Interviewer: What surface of the target does this nanobody cover?

Designer: A helix and the neighbouring loops and strands of a DUF5615 domain-containing protein from Terriglobia, where hydrophobic and charged side chains mix. All structures and outcomes here are computed, not measured.

Interviewer: The target sequence is: MIALLLDQGLAPGAAAILRERGFDAIHVIEIGLDRADDSDILAAARLQNRTCVTLDHDFHTHLAVAGQGRPSVILLRIEGLVAAEQADLIGSICINCDALLTEGAAVSADGRSLRVRRLPLR

The starting nanobody is: EVQLVESGGGQVETGGSLRLSCQASGSISSIHRRAWFRQRPGKEREFVATIFDVFDITTYGSSVKGRFTISRDNAKSTVYLQMNSLKPEDTAVYYCYAYSGSRKSWGQGTQVTVSS

Predicted starting complex, target first:
Amino acid sequence: MIALLLDQGLAPGAAAILRERGFDAIHVIEIGLDRADDSDILAAARLQNRTCVTLDHDFHTHLAVAGQGRPSVILLRIEGLVAAEQADLIGSICINCDALLTEGAAVSADGRSLRVRRLPLR
Amino acid sequence: EVQLVESGGGQVETGGSLRLSCQASGSISSIHRRAWFRQRPGKEREFVATIFDVFDITTYGSSVKGRFTISRDNAKSTVYLQMNSLKPEDTAVYYCYAYSGSRKSWGQGTQVTVSS
């Protein structure tokens, strides 16, 4: 099962809901990274072998510059979600994309479809 | 542009059921998320239920989970909210909502009144 690190763009409540459902999920506020830059969050996720979850489109740029096969990233491209909606969408992506996220992937979701790119990005 | 029209509101006794419908027209192929919100008297608009196209994911607000069901009929471009075991606290104007990329569309609302 994929371990998750939710960035400051996501509700802390989404991590709590995911944990109630059996996911290993933490929010950056829980580990003192609530004011960290994207690169610091990616580094923490990689060191802890966690998939990073974000709303920030700039994560693709950071992944490309890093040129690394980890961490996997889930980018949610939809605004205005409450914590429960975030948790449901993230959990479903983890279940349906488990092998890809384990191997190293960037997954982008807009509520309608998924786009998957294997890491590293060029 | 997306236009949303709600129907099915009305009065019902505590413990009763109603089914709301929301039909979409216009640029419906771009819709990512369909949802229901409600505004109870003197309260802010609050989340009720949503349905995503991806994996047919549904999500419910804690106050309605287990009693309300959101569903869709893509052939009719319609989303439904089945409301069972209604309580006086469910009295509200119910709004249909659609998200299509950066655009947010709201219906005009339909009144649901649950009498004790």
């Amino acid at each position: 099962m994929i371990a998750l690190l939710l960035d400051q763009g996501l509700a802390p409540g989404a991590a709590a809901i995911l944990r109630e459902r059996g996911f290993d999920a933490i929010h950056v506020i829980e580990i003192g990274l609530d004011r960290a830059d994207d690169s610091d969050i990616l580094a923490a996720a990689r060191l802890q072998n966690r998939t990073c979850v974000t709303l920030d489109h700039d994560f693709h740029t950071h992944l490309a510059v890093a040129g690394q096969g980890r961490p996997s990233v889930i980018l949610l491209r939809i605004e205005g979600l409450v914590a429960a909606e975030q948790a449901d969408l993230i959990g479903s992506i983890c279940i349906n994309c488990d092998a890809l996220l384990t191997e190293g992937a960037a997954v982008s979701a807009d509520g309608r479809s998924l786009r998957v790119r294997r890491l590293p990005l060029r | 542009e997306v236009q949303l029209v709600e129907s099915g509101g009305g009065q019902v006794e505590t413990g009763g059921s109603l089914r709301l419908s929301c039909q979409a027209s216009g640029s419906i192929s771009s819709i990512h998320r369909r949802a229901w919100f409600r505004q109870r008297p003197g309260k802010e608009r609050e989340f009720v239920a949503t349905i995503f196209d991806v994996f047919d994911i549904t999500t419910y607000g804690s106050s309605v989970k287990g009693r309300f069901t959101i569903s869709r009929d893509n052939a009719k471009s319609t989303v439904y909210l089945q409301m069972n075991s209604l309580k006086p606290e469910d009295t509200a104007v119910y709004y249909c909502y659609a998200y299509s990329g950066s655009r947010k569309s709201w219906g005009q609302g339909t009144q649901v009144t649950v009498s004790s």

Numbering is sequential along each chain, not by an antibody scheme. What do the binder's CDR2 swaps F55I, I57L and T59N do?

Designer: F55 touches target S92, I93, N96 and L114, I57 meets target D88, L89 and S92, and T59 hydrogen-bonds to that D88. The modelled interface deteriorates sharply, leaving no reliable pose. Reshaping all three probably spoils the fit along the helix.

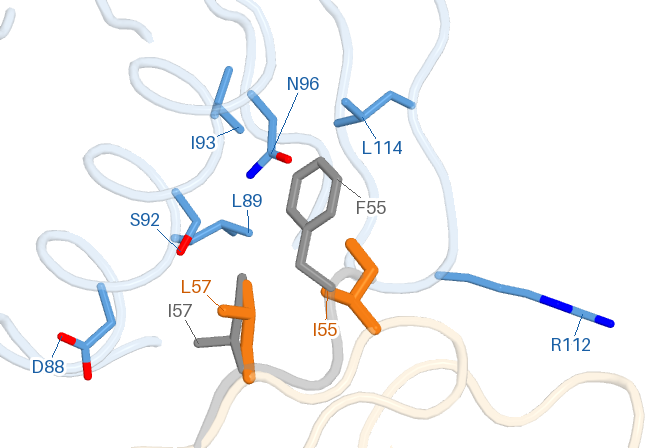
F55I and I57L overlaid on the earlier pose near target D88, S92 and L114, with old side chains gray, new ones orange and target residues blue. In every panel, a dashed line is a polar contact in that particular model; the text goes by what most predictions agree on, which may be fewer bonds.

Interviewer: What about G101D in CDR3?

Designer: G101 has no lasting target contact. The modelled interface improves, making this variant the incumbent, the design that later swaps build on. The aspartate finds no steady partner either, and binder H32 loses its hydrogen bond to target D110's backbone, so contacts don't explain the gain.

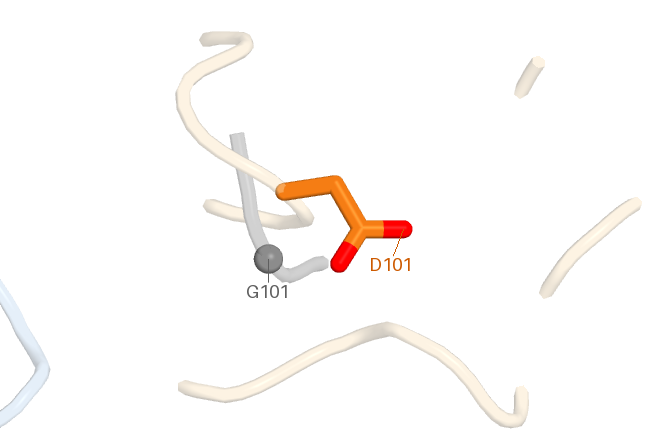
G101D, with no target residue close enough to draw.

Interviewer: And S29P, T59I and Y99R?

Designer: S29's backbone hydrogen-bonds to target R112, T59 bonds to target D88, and Y99 rests against target I78. The modelled interface deteriorates badly, with no trustworthy placement. Losing threonine's hydroxyl may contribute, as may proline's rigidity.

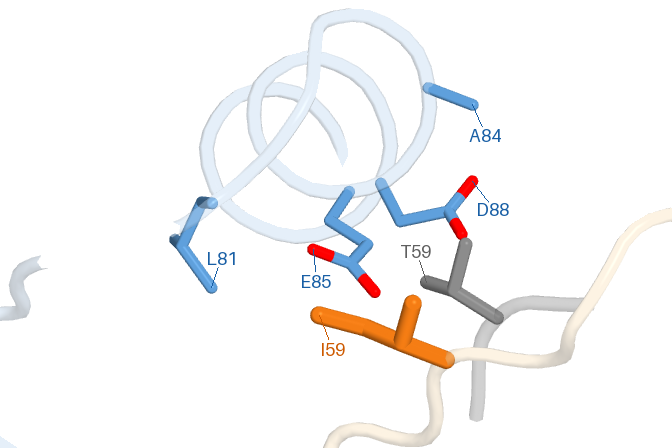
T59I beside target A84, E85 and D88.

Interviewer: How do F52K, D53Q and T58N fare?

Designer: F52 lies against target L81, E85 and G111, D53 pairs backbones with that glycine, and T58 grazes target D88. The modelled interface deteriorates greatly and the pose becomes uncertain. Lysine plausibly suits the ring's partly hydrophobic site poorly.

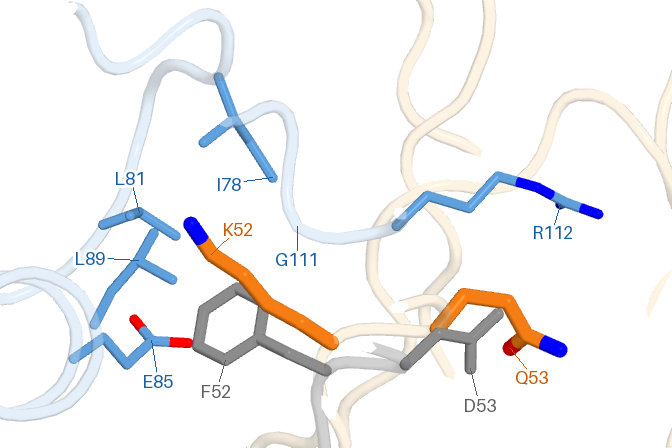
F52K and D53Q overlaid on the earlier pose near target L81, E85 and G111.

Interviewer: What happens with H32D in CDR1?

Designer: H32 sits against target D110. The modelled interface improves, and the swap is kept. Aspartate forms a salt bridge with target R112, which apparently outweighs both the like charge of D110 and the loss of binder S29's hydrogen bond.

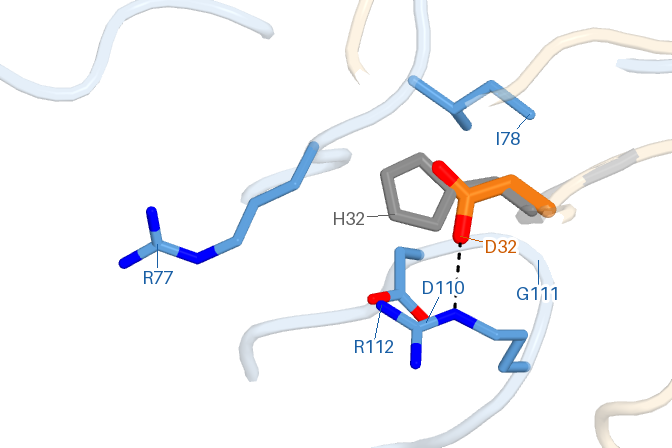
H32D beside target D110, G111 and R112.

Interviewer: And D53H?

Designer: D53 makes that backbone hydrogen bond to target G111. Here the modelled interface deteriorates. Histidine keeps the bond and touches target R112, and CDR1 gains contacts, but binder F55 loses target S92 and I93. The cost may lie there, or in removing a negative charge near R112.

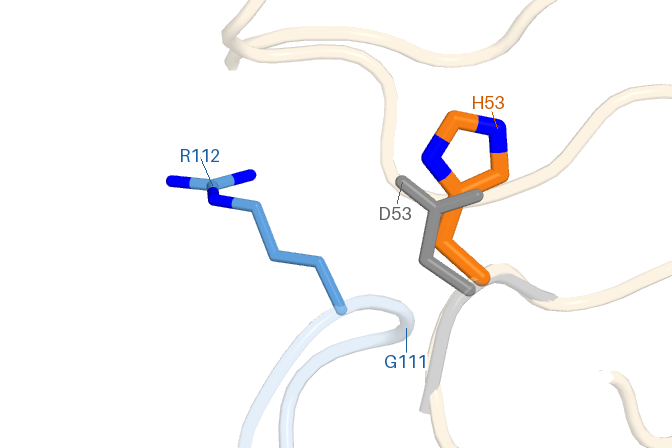
D53H beside target G111 and R112.

Interviewer: What of I31V, D32S and F52S?

Designer: I31 brushes target R112, D32 forms the salt bridge to it, and F52 covers target L81 and E85. The modelled interface deteriorates severely, without a dependable pose. Serine supplies neither the charge nor the ring, and either loss could matter.

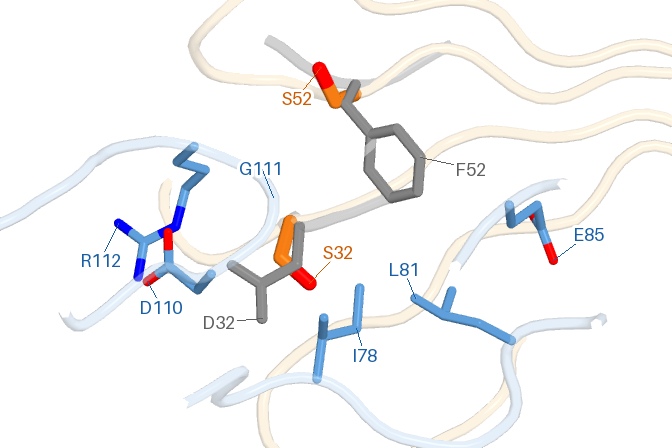
D32S and F52S overlaid on the earlier pose near target L81, E85 and R112.

Interviewer: Suppose the swaps are R33D, F52P and V54E?

Designer: R33 forms a salt bridge with target E85, which F52 also touches, while V54 lies along target G111 through L114. The modelled interface deteriorates drastically, and no clear pose emerges. Likely burdens include an acid facing E85, proline constraining CDR2, and a charge beside hydrophobic L114.

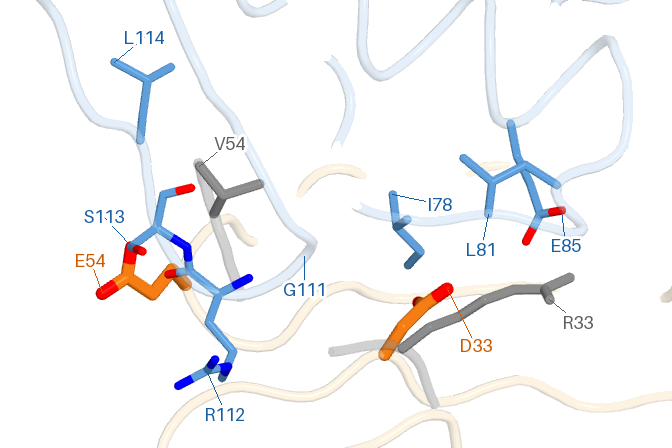
R33D and V54E overlaid on the earlier pose near target E85 and L114.

Interviewer: And R33L, V54H and T58Y?

Designer: R33 touches target I78 and L81 besides E85, V54 reaches target L114, and T58 skims target D88. The modelled interface deteriorates steeply, leaving the placement unresolved. Leucine cannot form the salt bridge, though the two bulkier rings could also be responsible.

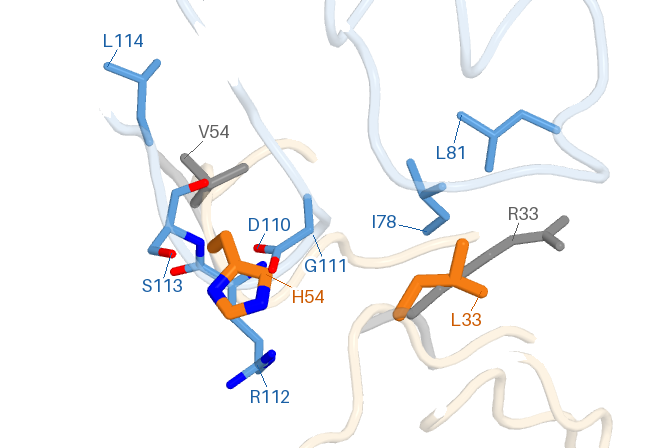
V54H and R33L overlaid on the earlier pose near target I78, L81 and L114.

Interviewer: What comes of S29G, F52T and I57V?

Designer: S29 now only grazes target R112, while F52 and I57 lie against the target helix, around E85 and L89 respectively. The modelled interface deteriorates heavily, with no credible pose. Every side chain shrinks, probably leaving too little packing surface.

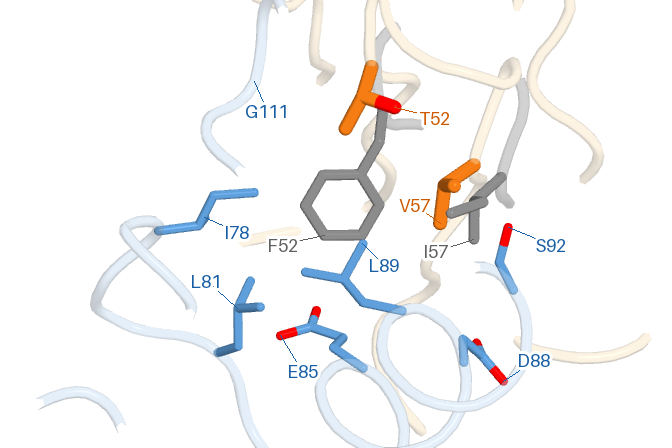
I57V and F52T near target L81, E85, L89 and S92.

Interviewer: How about S30N, D32A and I57F?

Designer: S30 lightly touches target R112, D32 pairs with its charge, and I57 meets target D88, L89 and S92. The modelled interface deteriorates sharply, and the pose is doubtful. Alanine gives up the salt bridge, and phenylalanine may crowd the helix.

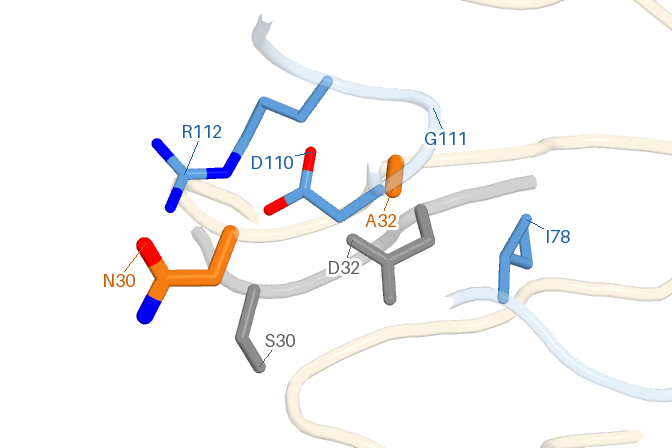
D32A and S30N near target D110 and R112.

Interviewer: And S30A, V54I and F55Y?

Designer: S30 brushes target R112, V54 follows that same loop, and F55 spans target S92, I93, N96 and L114. The modelled interface deteriorates. A30's backbone bonds to R112 and I54 retains valine's contacts, but Y55 loses S92 and I93. Its hydroxyl may displace the ring, although the swaps aren't separated.

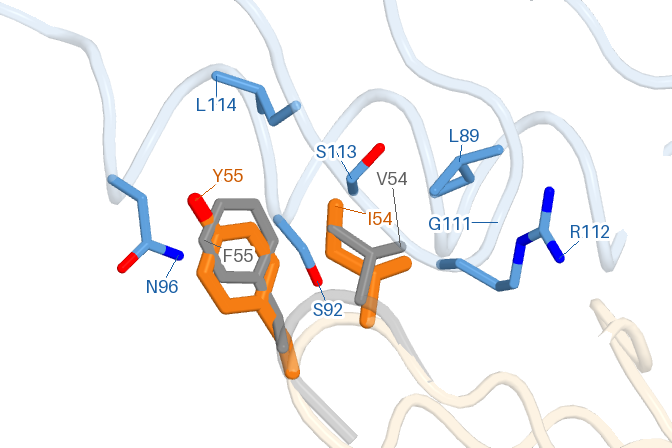
V54I and F55Y near target S92, N96 and L114.

Interviewer: What do D32N, F52K and T59K give?

Designer: D32 pairs with target R112, F52 covers target L81, and T59 bonds to target D88. The modelled interface deteriorates greatly, with no settled pose. Lysines might seem suited to the acidic helix, but charge apparently cannot replace the fit these residues provide.

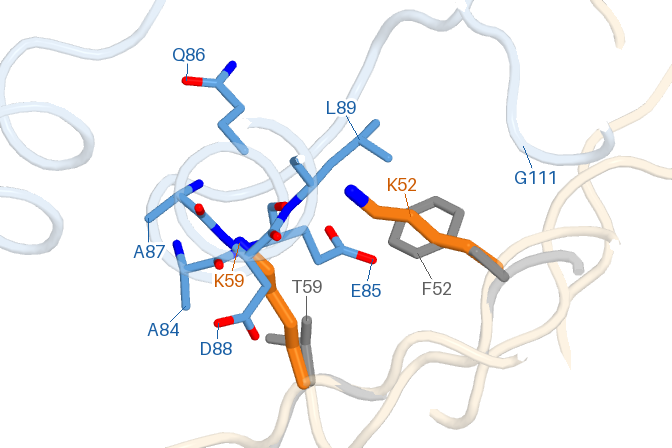
T59K and F52K overlaid on the earlier pose near target E85 and D88.

Interviewer: And F52Y alone?

Designer: The phenylalanine sits among target L81, E85 and G111. With just a hydroxyl added, the modelled interface deteriorates severely and has no reliable pose. That suggests a snug site with no room or partner for a polar tip.

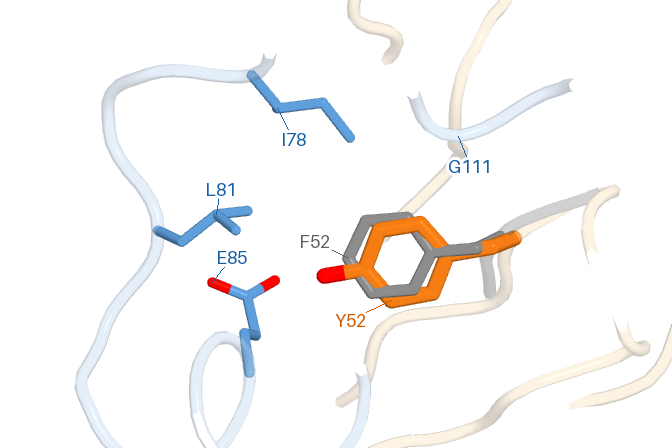
F52Y among target I78, L81, E85 and G111.

Interviewer: What about S30N, R33Y and V54I?

Designer: S30 and V54 flank target R112, and R33 pairs with target E85. The modelled interface deteriorates badly, with placement uncertain. An earlier variant holds its pose with I54, so suspicion falls more on the lost charge or the asparagine.

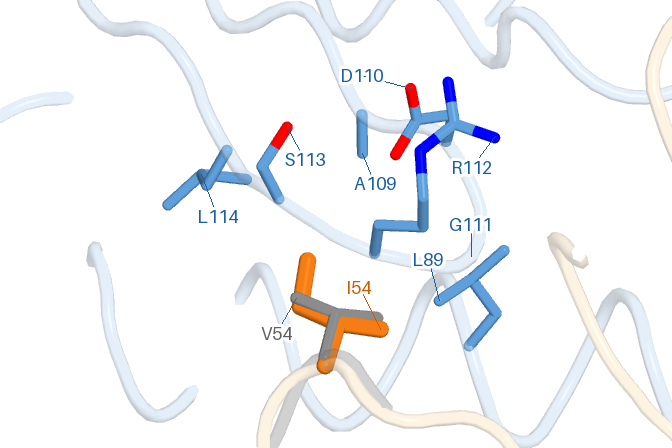
V54I near target L89, G111 and L114.

Interviewer: And F55H by itself?

Designer: F55 reaches from the target helix at S92, I93 and N96 across to L114. The modelled interface deteriorates drastically, without a convincing pose. Histidine is probably too small and polar for this patch.

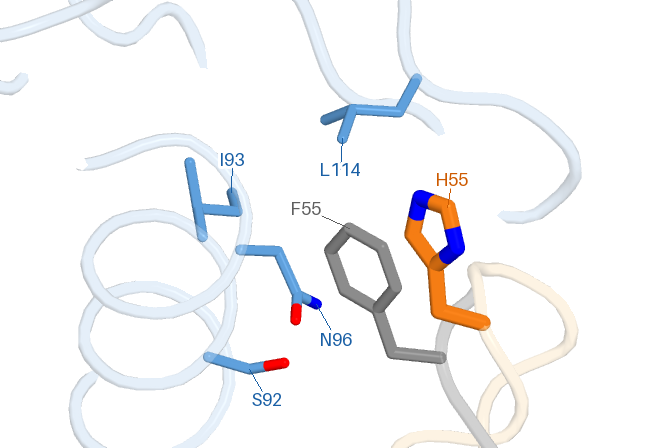
F55H beside target S92, I93, N96 and L114.

Interviewer: How do D32N, T50V and F55Y turn out?

Designer: D32 pairs with target R112, T50 hydrogen-bonds to target E85, and F55 leans on the helix. The modelled interface deteriorates steeply, leaving no dependable pose. Since Y55 allows a pose elsewhere, removing the charge and threonine's hydroxyl probably adds to the damage.

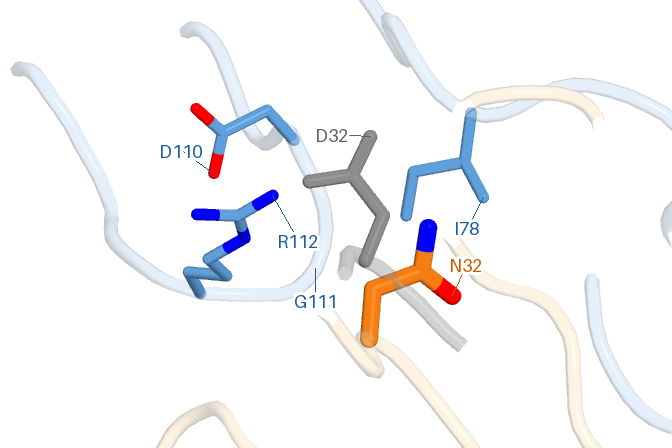
D32N near target D110, G111 and R112.

Interviewer: What of R33K, V54L and K104R?

Designer: R33 meets target I78, L81 and E85, V54 runs along target G111 to L114, and K104 has no stable contact. The modelled interface improves, and all three join the incumbent. K33 loses I78 but keeps the salt bridge, L54 keeps the backbone bond to G111, and binder D32 gains a hydrogen bond to that glycine's backbone. Binder F55 loses target S92 and I93, so that loss alone cannot explain earlier setbacks. Similar chemistry in new shapes may seat the target loop better.

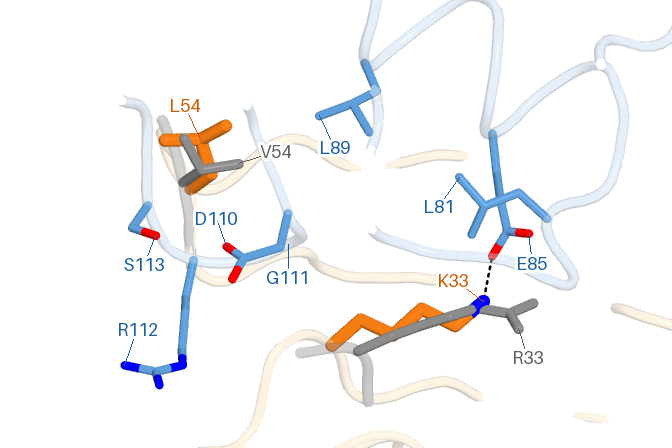
V54L and R33K near target L81, E85 and G111.

Interviewer: And R34M, I57T and T58I?

Designer: R34 has no persistent contact, I57 touches target D88, L89 and S92, and T58 grazes that D88. The modelled interface improves, and these swaps stay. T57 leaves L89 and hydrogen-bonds to S92, while binder F52 and L54 now reach L89 and binder F55 regains S92. M34 and I58 add no contacts. The new hydroxyl may help, but no variant isolates it.

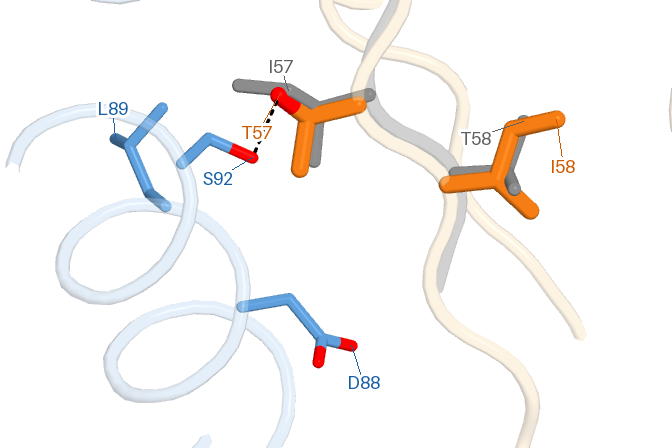
I57T and T58I near target D88, L89 and S92.

Interviewer: Which design is best overall?

Designer: The one carrying H32D, R33K, R34M, V54L, I57T, T58I, G101D and K104R. Its modelled interface improves greatly on the start and is confidently predicted.

Its sequence is: EVQLVESGGGQVETGGSLRLSCQASGSISSIDKMAWFRQRPGKEREFVATIFDLFDTITYGSSVKGRFTISRDNAKSTVYLQMNSLKPEDTAVYYCYAYSDSRRSWGQGTQVTVSS

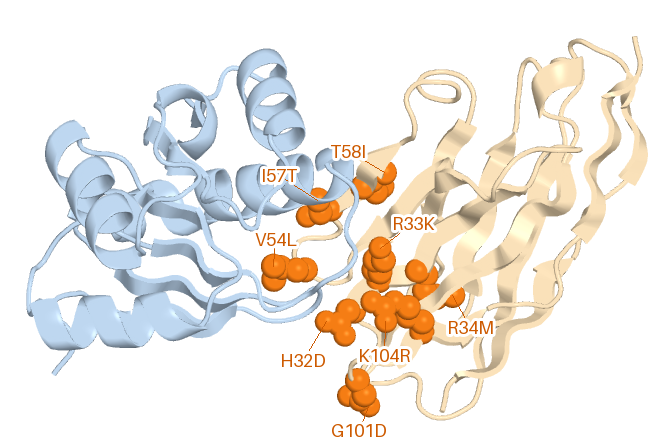
The whole final complex, target pale blue and binder pale orange, with side chains that differ from the start as orange spheres.

Interviewer: So what does this target want from a binder?

Designer: The predictions favor a hydrophobic CDR2 centre: phenylalanines at 52 and 55 and an aliphatic residue at 54, covering target L81, L89, I93 and L114. Around it they favor an acid at binder 32 for target R112, a positive charge at 33 for target E85, and threonines at 50, 57 and 59 for target E85, S92 and D88 respectively. The binder backbone at 53 and 54 should stay paired with target G111.

The clearest thing to avoid is a more polar ring at 52 or 55. Variants that remove either salt bridge or the hydroxyl at 50 or 59 also fare poorly in the models, though that evidence comes only from combined swaps.